Scientist: The target is the transcriptional regulator YqjI from Microbacteriaceae.

Target sequence: MKDTWTKNSGADWSLSSALQTLEDLGGQFKRNVDMRMKRGDVRSAVLRLLNESPMHGYQIMNEIETRSGGAWKPSPGSVYPTLQLLVDEGLLEVKETKGRRTYSLTKEGADVAAAEAESPAPWETGFDRPAGPRGSLARAGVSVAKAAADVARLGNSAQMEEATALLEETAKKLFAIVSHN

Starting minibinder: SPPETPEDRRARERLARILMIFLGVVFLLAHRMSVEDPEQRAEIAEAFRQVLEAQTEEEVAALMRRVMPPEEAEEGIAIMRSILREFMEAGNQ

Backbone model:
């Protein structure tokens, strides 16, 4: 029954949309709550990826999502302005072919990227490590929501009632955990 | 296509409500992990308790706005509403 997690072109809010939004939530809360992502975390990610190979903007967004285990999916609204700033700073060059822009490091950009490689990549902290309690909570929450969305779309009433009971119990247990402090 | 049975509709509406509650709990927990002030932490814990009894997304949104920074609250509310859009039937007025 794995095909319930594949894309369904007829249900835009469906499982795929819900999962995407929950993964974005995890990254946003992590950014706002635990790390307060430093100005330039998108910048550092771009430099690190382009140090490996030239990429299109879409590839860069995909790589950040993949390397962060889905915890961080930056928007085009954050990535493309960052790419332009780096080009303006002389750290990237861009080639446009048939309407697609490929970004690569300049010599100066490679020097900066090499220096920043002395530190962990932005995706190597927070959500991509299972040790982070906020990252683990967000990932677990997304996983539960994925399962609940499947039951809501495909289950009969008995299965939906069982899922409801599980979620209700889980929410109460989470509250009990917090109430010990 | 065949219409949903009344039993299936009620079960789906209950599941949508508890998913709403679950997302509210997750948002409040994540915020509480960044709060140091004991009085603020207690206010967030009370909002948790109230979310467990919420009947509508507006109730969850109000609780989030009460205890979270405005920018974070509105982001979380928008995300919750986006996820629930396909669940939310017109009959939940």
């Amino acid at each position: 029954m794995k095909d319930t997690w594949t894309k369904n072109s007829g249900a835009d809010w469906s499982l795929s949309s819900a999962l995407q939004t929950l993964e974005d939530l995890g990254g946003q809360f992590k950014r706002n709550v635990d790390m307060r992502m430093k100005r330039g975390d998108v910048r550092s990610a771009v430099l690190r990826l382009l140090n490996e190979s030239p990429m299109h903007g879409y590839q860069i967004m995909n790589e950040i999502e993949t390397r962060s285990g889905g915890a961080w999916k930056p928007s085009p609204g954050s990535v493309y302005p960052t790419l332009q700033l780096l080009v303006d700073e002389g750290l990237l060059e861009v080639k446009e072919t048939k309407g697609r822009r490929t970004y690569s490091l300049t010599k100066e950009g490679a020097d900066v990227a090499a220096a920043e490689a002395e530190s962990p990549a932005p995706w190597e902290t927070g959500f991509d490590r299972p040790a982070g309690p906020r990252g683990s909570l967000a990932r677990a929450g997304v996983s539960v929501a994925k399962a609940a969305a499947d039951v809501a779309r495909l289950g009969n009433s008995a299965q939906m009632e069982e899922a409801t009971a599980l979620l209700e119990e889980t929410a109460k247990k989470l509250f009990a955990i917090v109430s010990h402090n | 296509s065949p219409p949903e049975t009344p039993e299936d509709r009620r079960a789906r509406e209950r599941l949508a409500r508890i998913l709403m509650i679950f997302l509210g709990v997750v948002f409040l927990l994540a915020h509480r992990m960044s709060v140091e002030d004991p009085e603020q932490r207690a206010e967030i814990a009370e909002a948790f308790r109230q979310v467990l009894e919420a009947q509508t997304e507006e109730e969850v949104a109000a609780l989030m706005r009460r205890v979270m920074p405005p920018e974070e609250a509105e982001e979380g509310i928008a995300i919750m509403r986006s996820i629930l859009r396909e669940f939310m039937e017109a009959g939940n007025q």

Colleague: Every structure and binding outcome here is computed rather than measured.

Scientist: What does R14->L do in the binder's first helix?

Colleague: It is predicted to impair binding, so R14 stays. Arginine forms a salt bridge with target E161, which leucine cannot do. That may explain the loss, but the variant has no reliable pose from which to read new contacts.

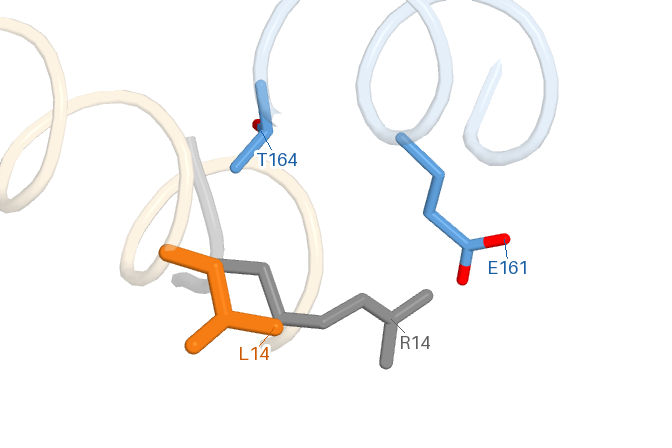
R14->L beside target E161 and T164, with the old side chain gray, the new one orange and target residues blue. Here and below, any dashes link polar atoms that lie close in one sampled model; the text goes by what most predictions agree on, which may be fewer bonds.

Scientist: And I18->E, a turn along that helix?

Colleague: Predicted affinity increases, making this the baseline. Like isoleucine, glutamate rests against target T164, L167 and E168, but it brings a negative charge near E168. That would usually be unfavorable, so the contacts don't explain the gain.

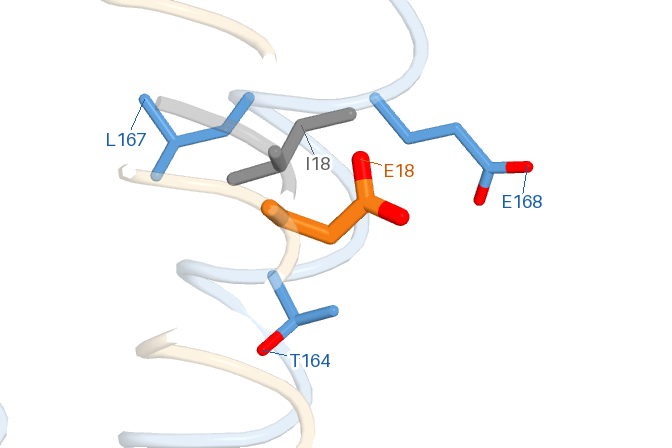
I18->E with target T164, L167 and E168.

Scientist: What about R41->H in the binder's second helix?

Colleague: It is predicted to be neutral, and R41 stays. Arginine only grazes target N181, and histidine makes no consistent contact, so there seems little to lose.

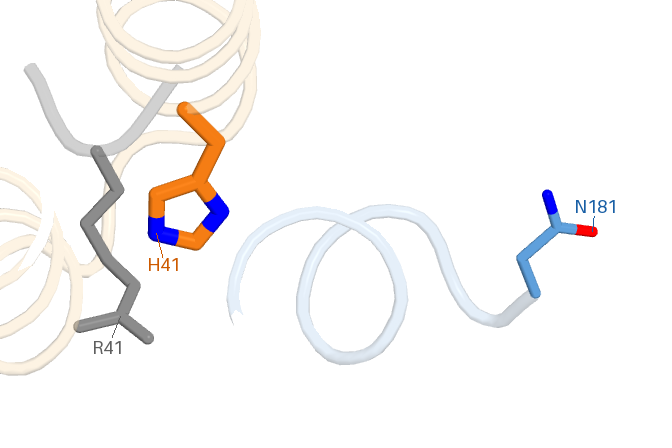
R41->H near target N181.

Scientist: How does E72->M fare in the fourth helix?

Colleague: It ranks about level with the baseline and isn't kept. A hydrogen bond to target N32 gives way to packing against target F127, which binder M68 also reaches as the pose shifts. The nonpolar gains may offset the polar loss.

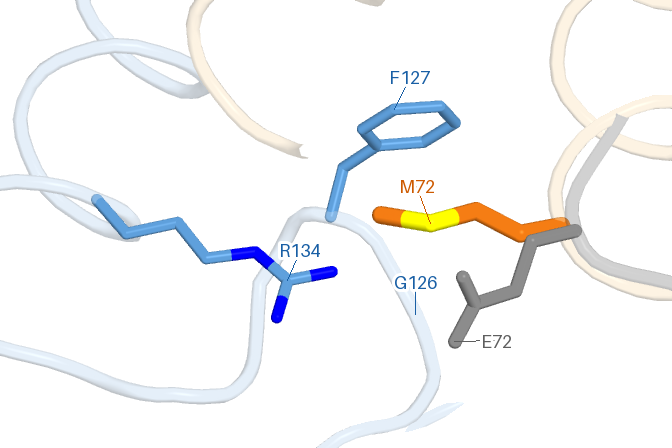
E72->M with target G126, F127 and R134, the old binder overlaid on the new pose.

Scientist: And D8->A, early in the first helix?

Colleague: Predicted affinity hardly changes, so D8 remains. Aspartate hydrogen-bonds to target S157, while alanine just brushes S157 and M160 in a shifted pose. That bond appears dispensable.

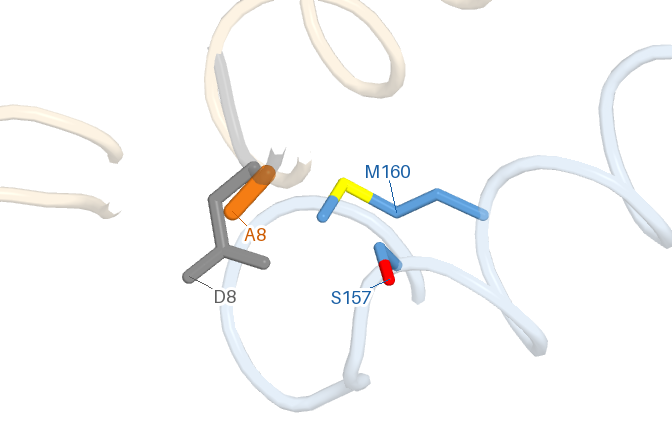
D8->A with target S157 and M160, the old binder overlaid on the new pose.

Scientist: What happens with L19->K in the same helix?

Colleague: It is predicted to be strongly deleterious, and the baseline stands. Leucine sits against target A145 and L167, whereas the lysine variant cannot be placed with confidence. Burying a charge against those nonpolar side chains is probably costly.

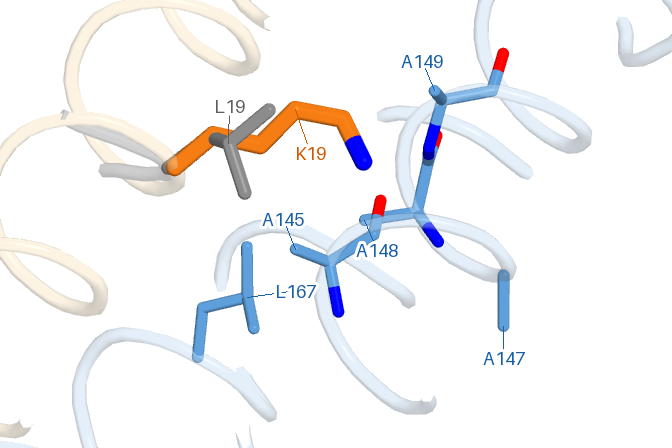
L19->K with target A145, A147, A148, A149 and L167, the variant overlaid on the earlier pose.

Scientist: And F87->I in the fourth helix?

Colleague: It is expected to help and joins the baseline. Phenylalanine touches target A152, while isoleucine meets both A149 and A152. The pose shifts, and binder L19 gains contact with target A148. A smaller hydrophobic group may fit this alanine-rich surface more closely.

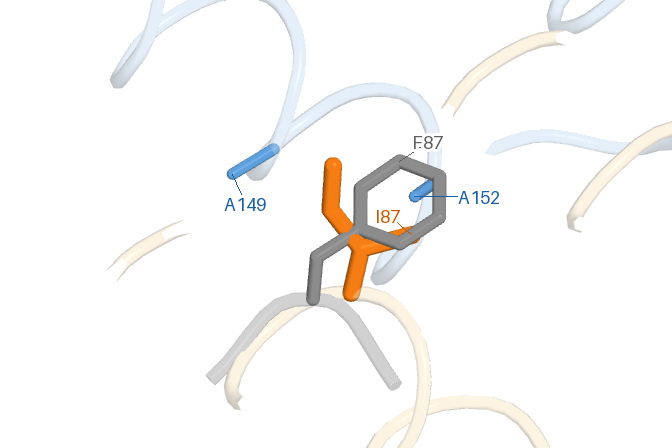
F87->I with target A149 and A152, the old binder overlaid on the new pose.

Scientist: What does R32->L do, late in the first helix?

Colleague: Predicted affinity decreases, so R32 stays. Both side chains lie against target V178, and binder F48 even gains contact with target L174. The contacts leave this loss unexplained.

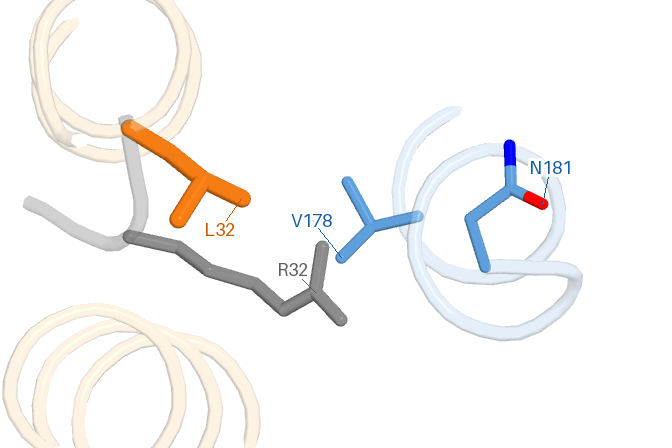
R32->L near target V178 and N181.

Scientist: How about I83->V in the fourth helix?

Colleague: It is predicted to be neutral and isn't carried forward. Valine keeps isoleucine's contact with target A145, while the pose shifts and binder F48 reaches target L174. Isoleucine's extra carbon seems to matter little.

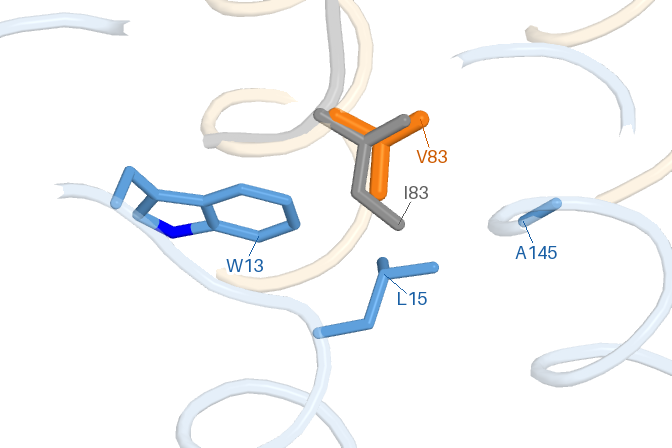
I83->V with target W13, L15 and A145, the old binder overlaid on the new pose.

Scientist: Back in the first helix, what about E18->R?

Colleague: That variant ranks lower, so E18 stays. Arginine keeps the contact with target T164 and replaces the like-charge pairing at E168 with a salt bridge, but loses L167 as the pose shifts. Packing there may matter more than matching charges.

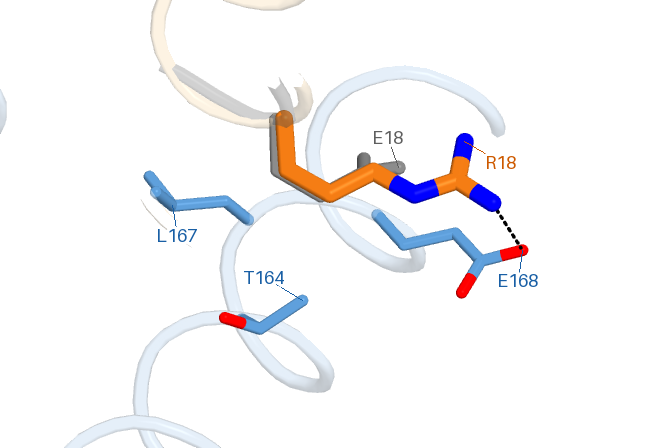
E18->R with target T164, L167 and E168, the old binder overlaid on the new pose.

Scientist: And E18->A?

Colleague: It is predicted to improve binding and becomes the baseline. In a shifted pose, alanine retains target T164 and L167 without placing a charge beside E168. A small, helix-favoring residue may suit this spot. Glutamate also favors helices more than branched isoleucine does in many settings, which might bear on its earlier gain.

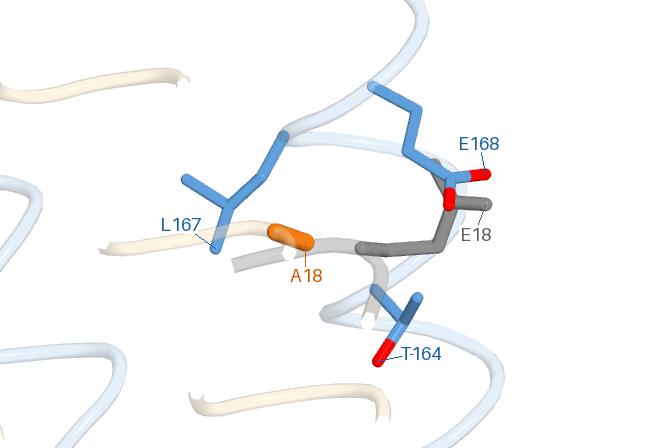
E18->A with target T164, L167 and E168.

Scientist: What does F22->T do, a turn further on?

Colleague: It ranks about the same, and F22 is retained. The ring spans target G141, V144, L167 and T170. With the pose shifted, threonine touches L167 and hydrogen-bonds to its backbone, perhaps compensating for the lost packing.

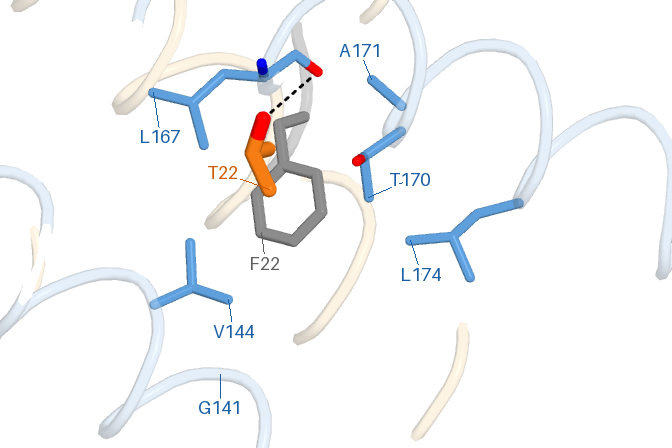
F22->T with target G141, V144, L167, T170, A171 and L174.

Scientist: And F48->M in the second helix?

Colleague: It is predicted to be beneficial and enters the baseline. Methionine meets target F175 and V178, as phenylalanine does, but the pose moves. Binder L29 trades target V178 for L174, binder R32 gains target V178, and binder R85 gains target L15. The flexible side chain may let the surrounding interface settle better.

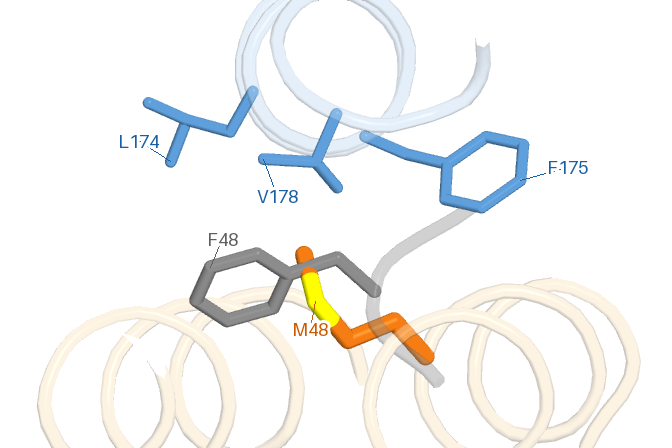
F48->M with target L174, F175 and V178.

Scientist: How does V26->Y fare in the first helix?

Colleague: It is expected to hurt, so V26 stays. Tyrosine keeps valine's contacts with target L137 and G141, adding target L22 and a hydrogen bond to the L137 backbone. As the pose shifts, binder L19, F22 and F27 gain target A148, L174 and L22, respectively. However, binder L19 and L23 lose target A145, and binder F22 loses target G141. The bulky ring may lever its neighbors out of place.

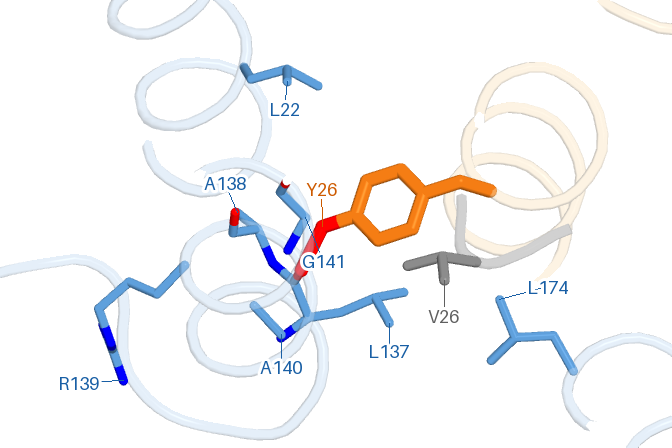
V26->Y with target L22, L137, G141, L174 and neighboring residues.

Scientist: What about R14->H in that helix?

Colleague: Predicted affinity is essentially unchanged, and R14 remains. Histidine replaces the salt bridge to target E161 with a hydrogen bond and packing. The pose shifts, separating binder D8 from target S157 and binder R85 from target L15. Given the leucine result, a polar partner for E161 may be what counts.

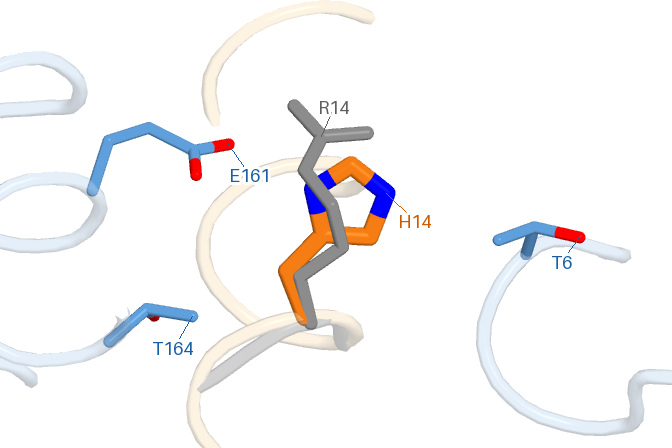
R14->H with target T6, E161 and T164, the old binder overlaid on the new pose.

Scientist: Which design ranks highest overall?

Colleague: The one carrying I18->A, F48->M and F87->I. It ranks far higher than the start, and its interface is predicted with confidence.

Its sequence: SPPETPEDRRARERLARALMIFLGVVFLLAHRMSVEDPEQRAEIAEAMRQVLEAQTEEEVAALMRRVMPPEEAEEGIAIMRSILREIMEAGNQ

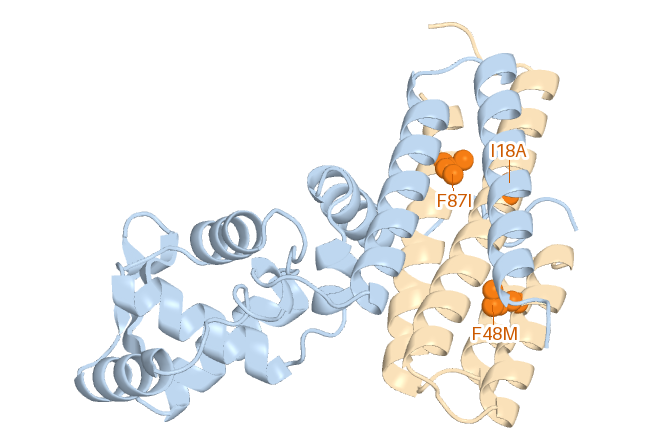
The whole final complex, target pale blue and binder pale orange, with side chains that differ from the start as orange spheres.

Scientist: So what does this target want from a binder?

Colleague: The predictions favor a largely nonpolar first helix, with binder L15, L19, F22, V26 and L29 lying along the target helices that carry L137, A145, M160 and L167. They favor leucine at binder position 19, alanine at 18 and a compact residue at 26, although 22 tolerates threonine. From the other helices, flexible M48 suits target F175 and V178, and aliphatic I87 suits target A149 and A152. Binder position 14 does best with a polar partner for target E161.

The edits to avoid, by these predictions, are lysine at 19 above all, then tyrosine at 26, arginine at 18 and leucine at 14 or 32. An added salt bridge or hydrogen bond is not expected to be enough when the surrounding packing suffers.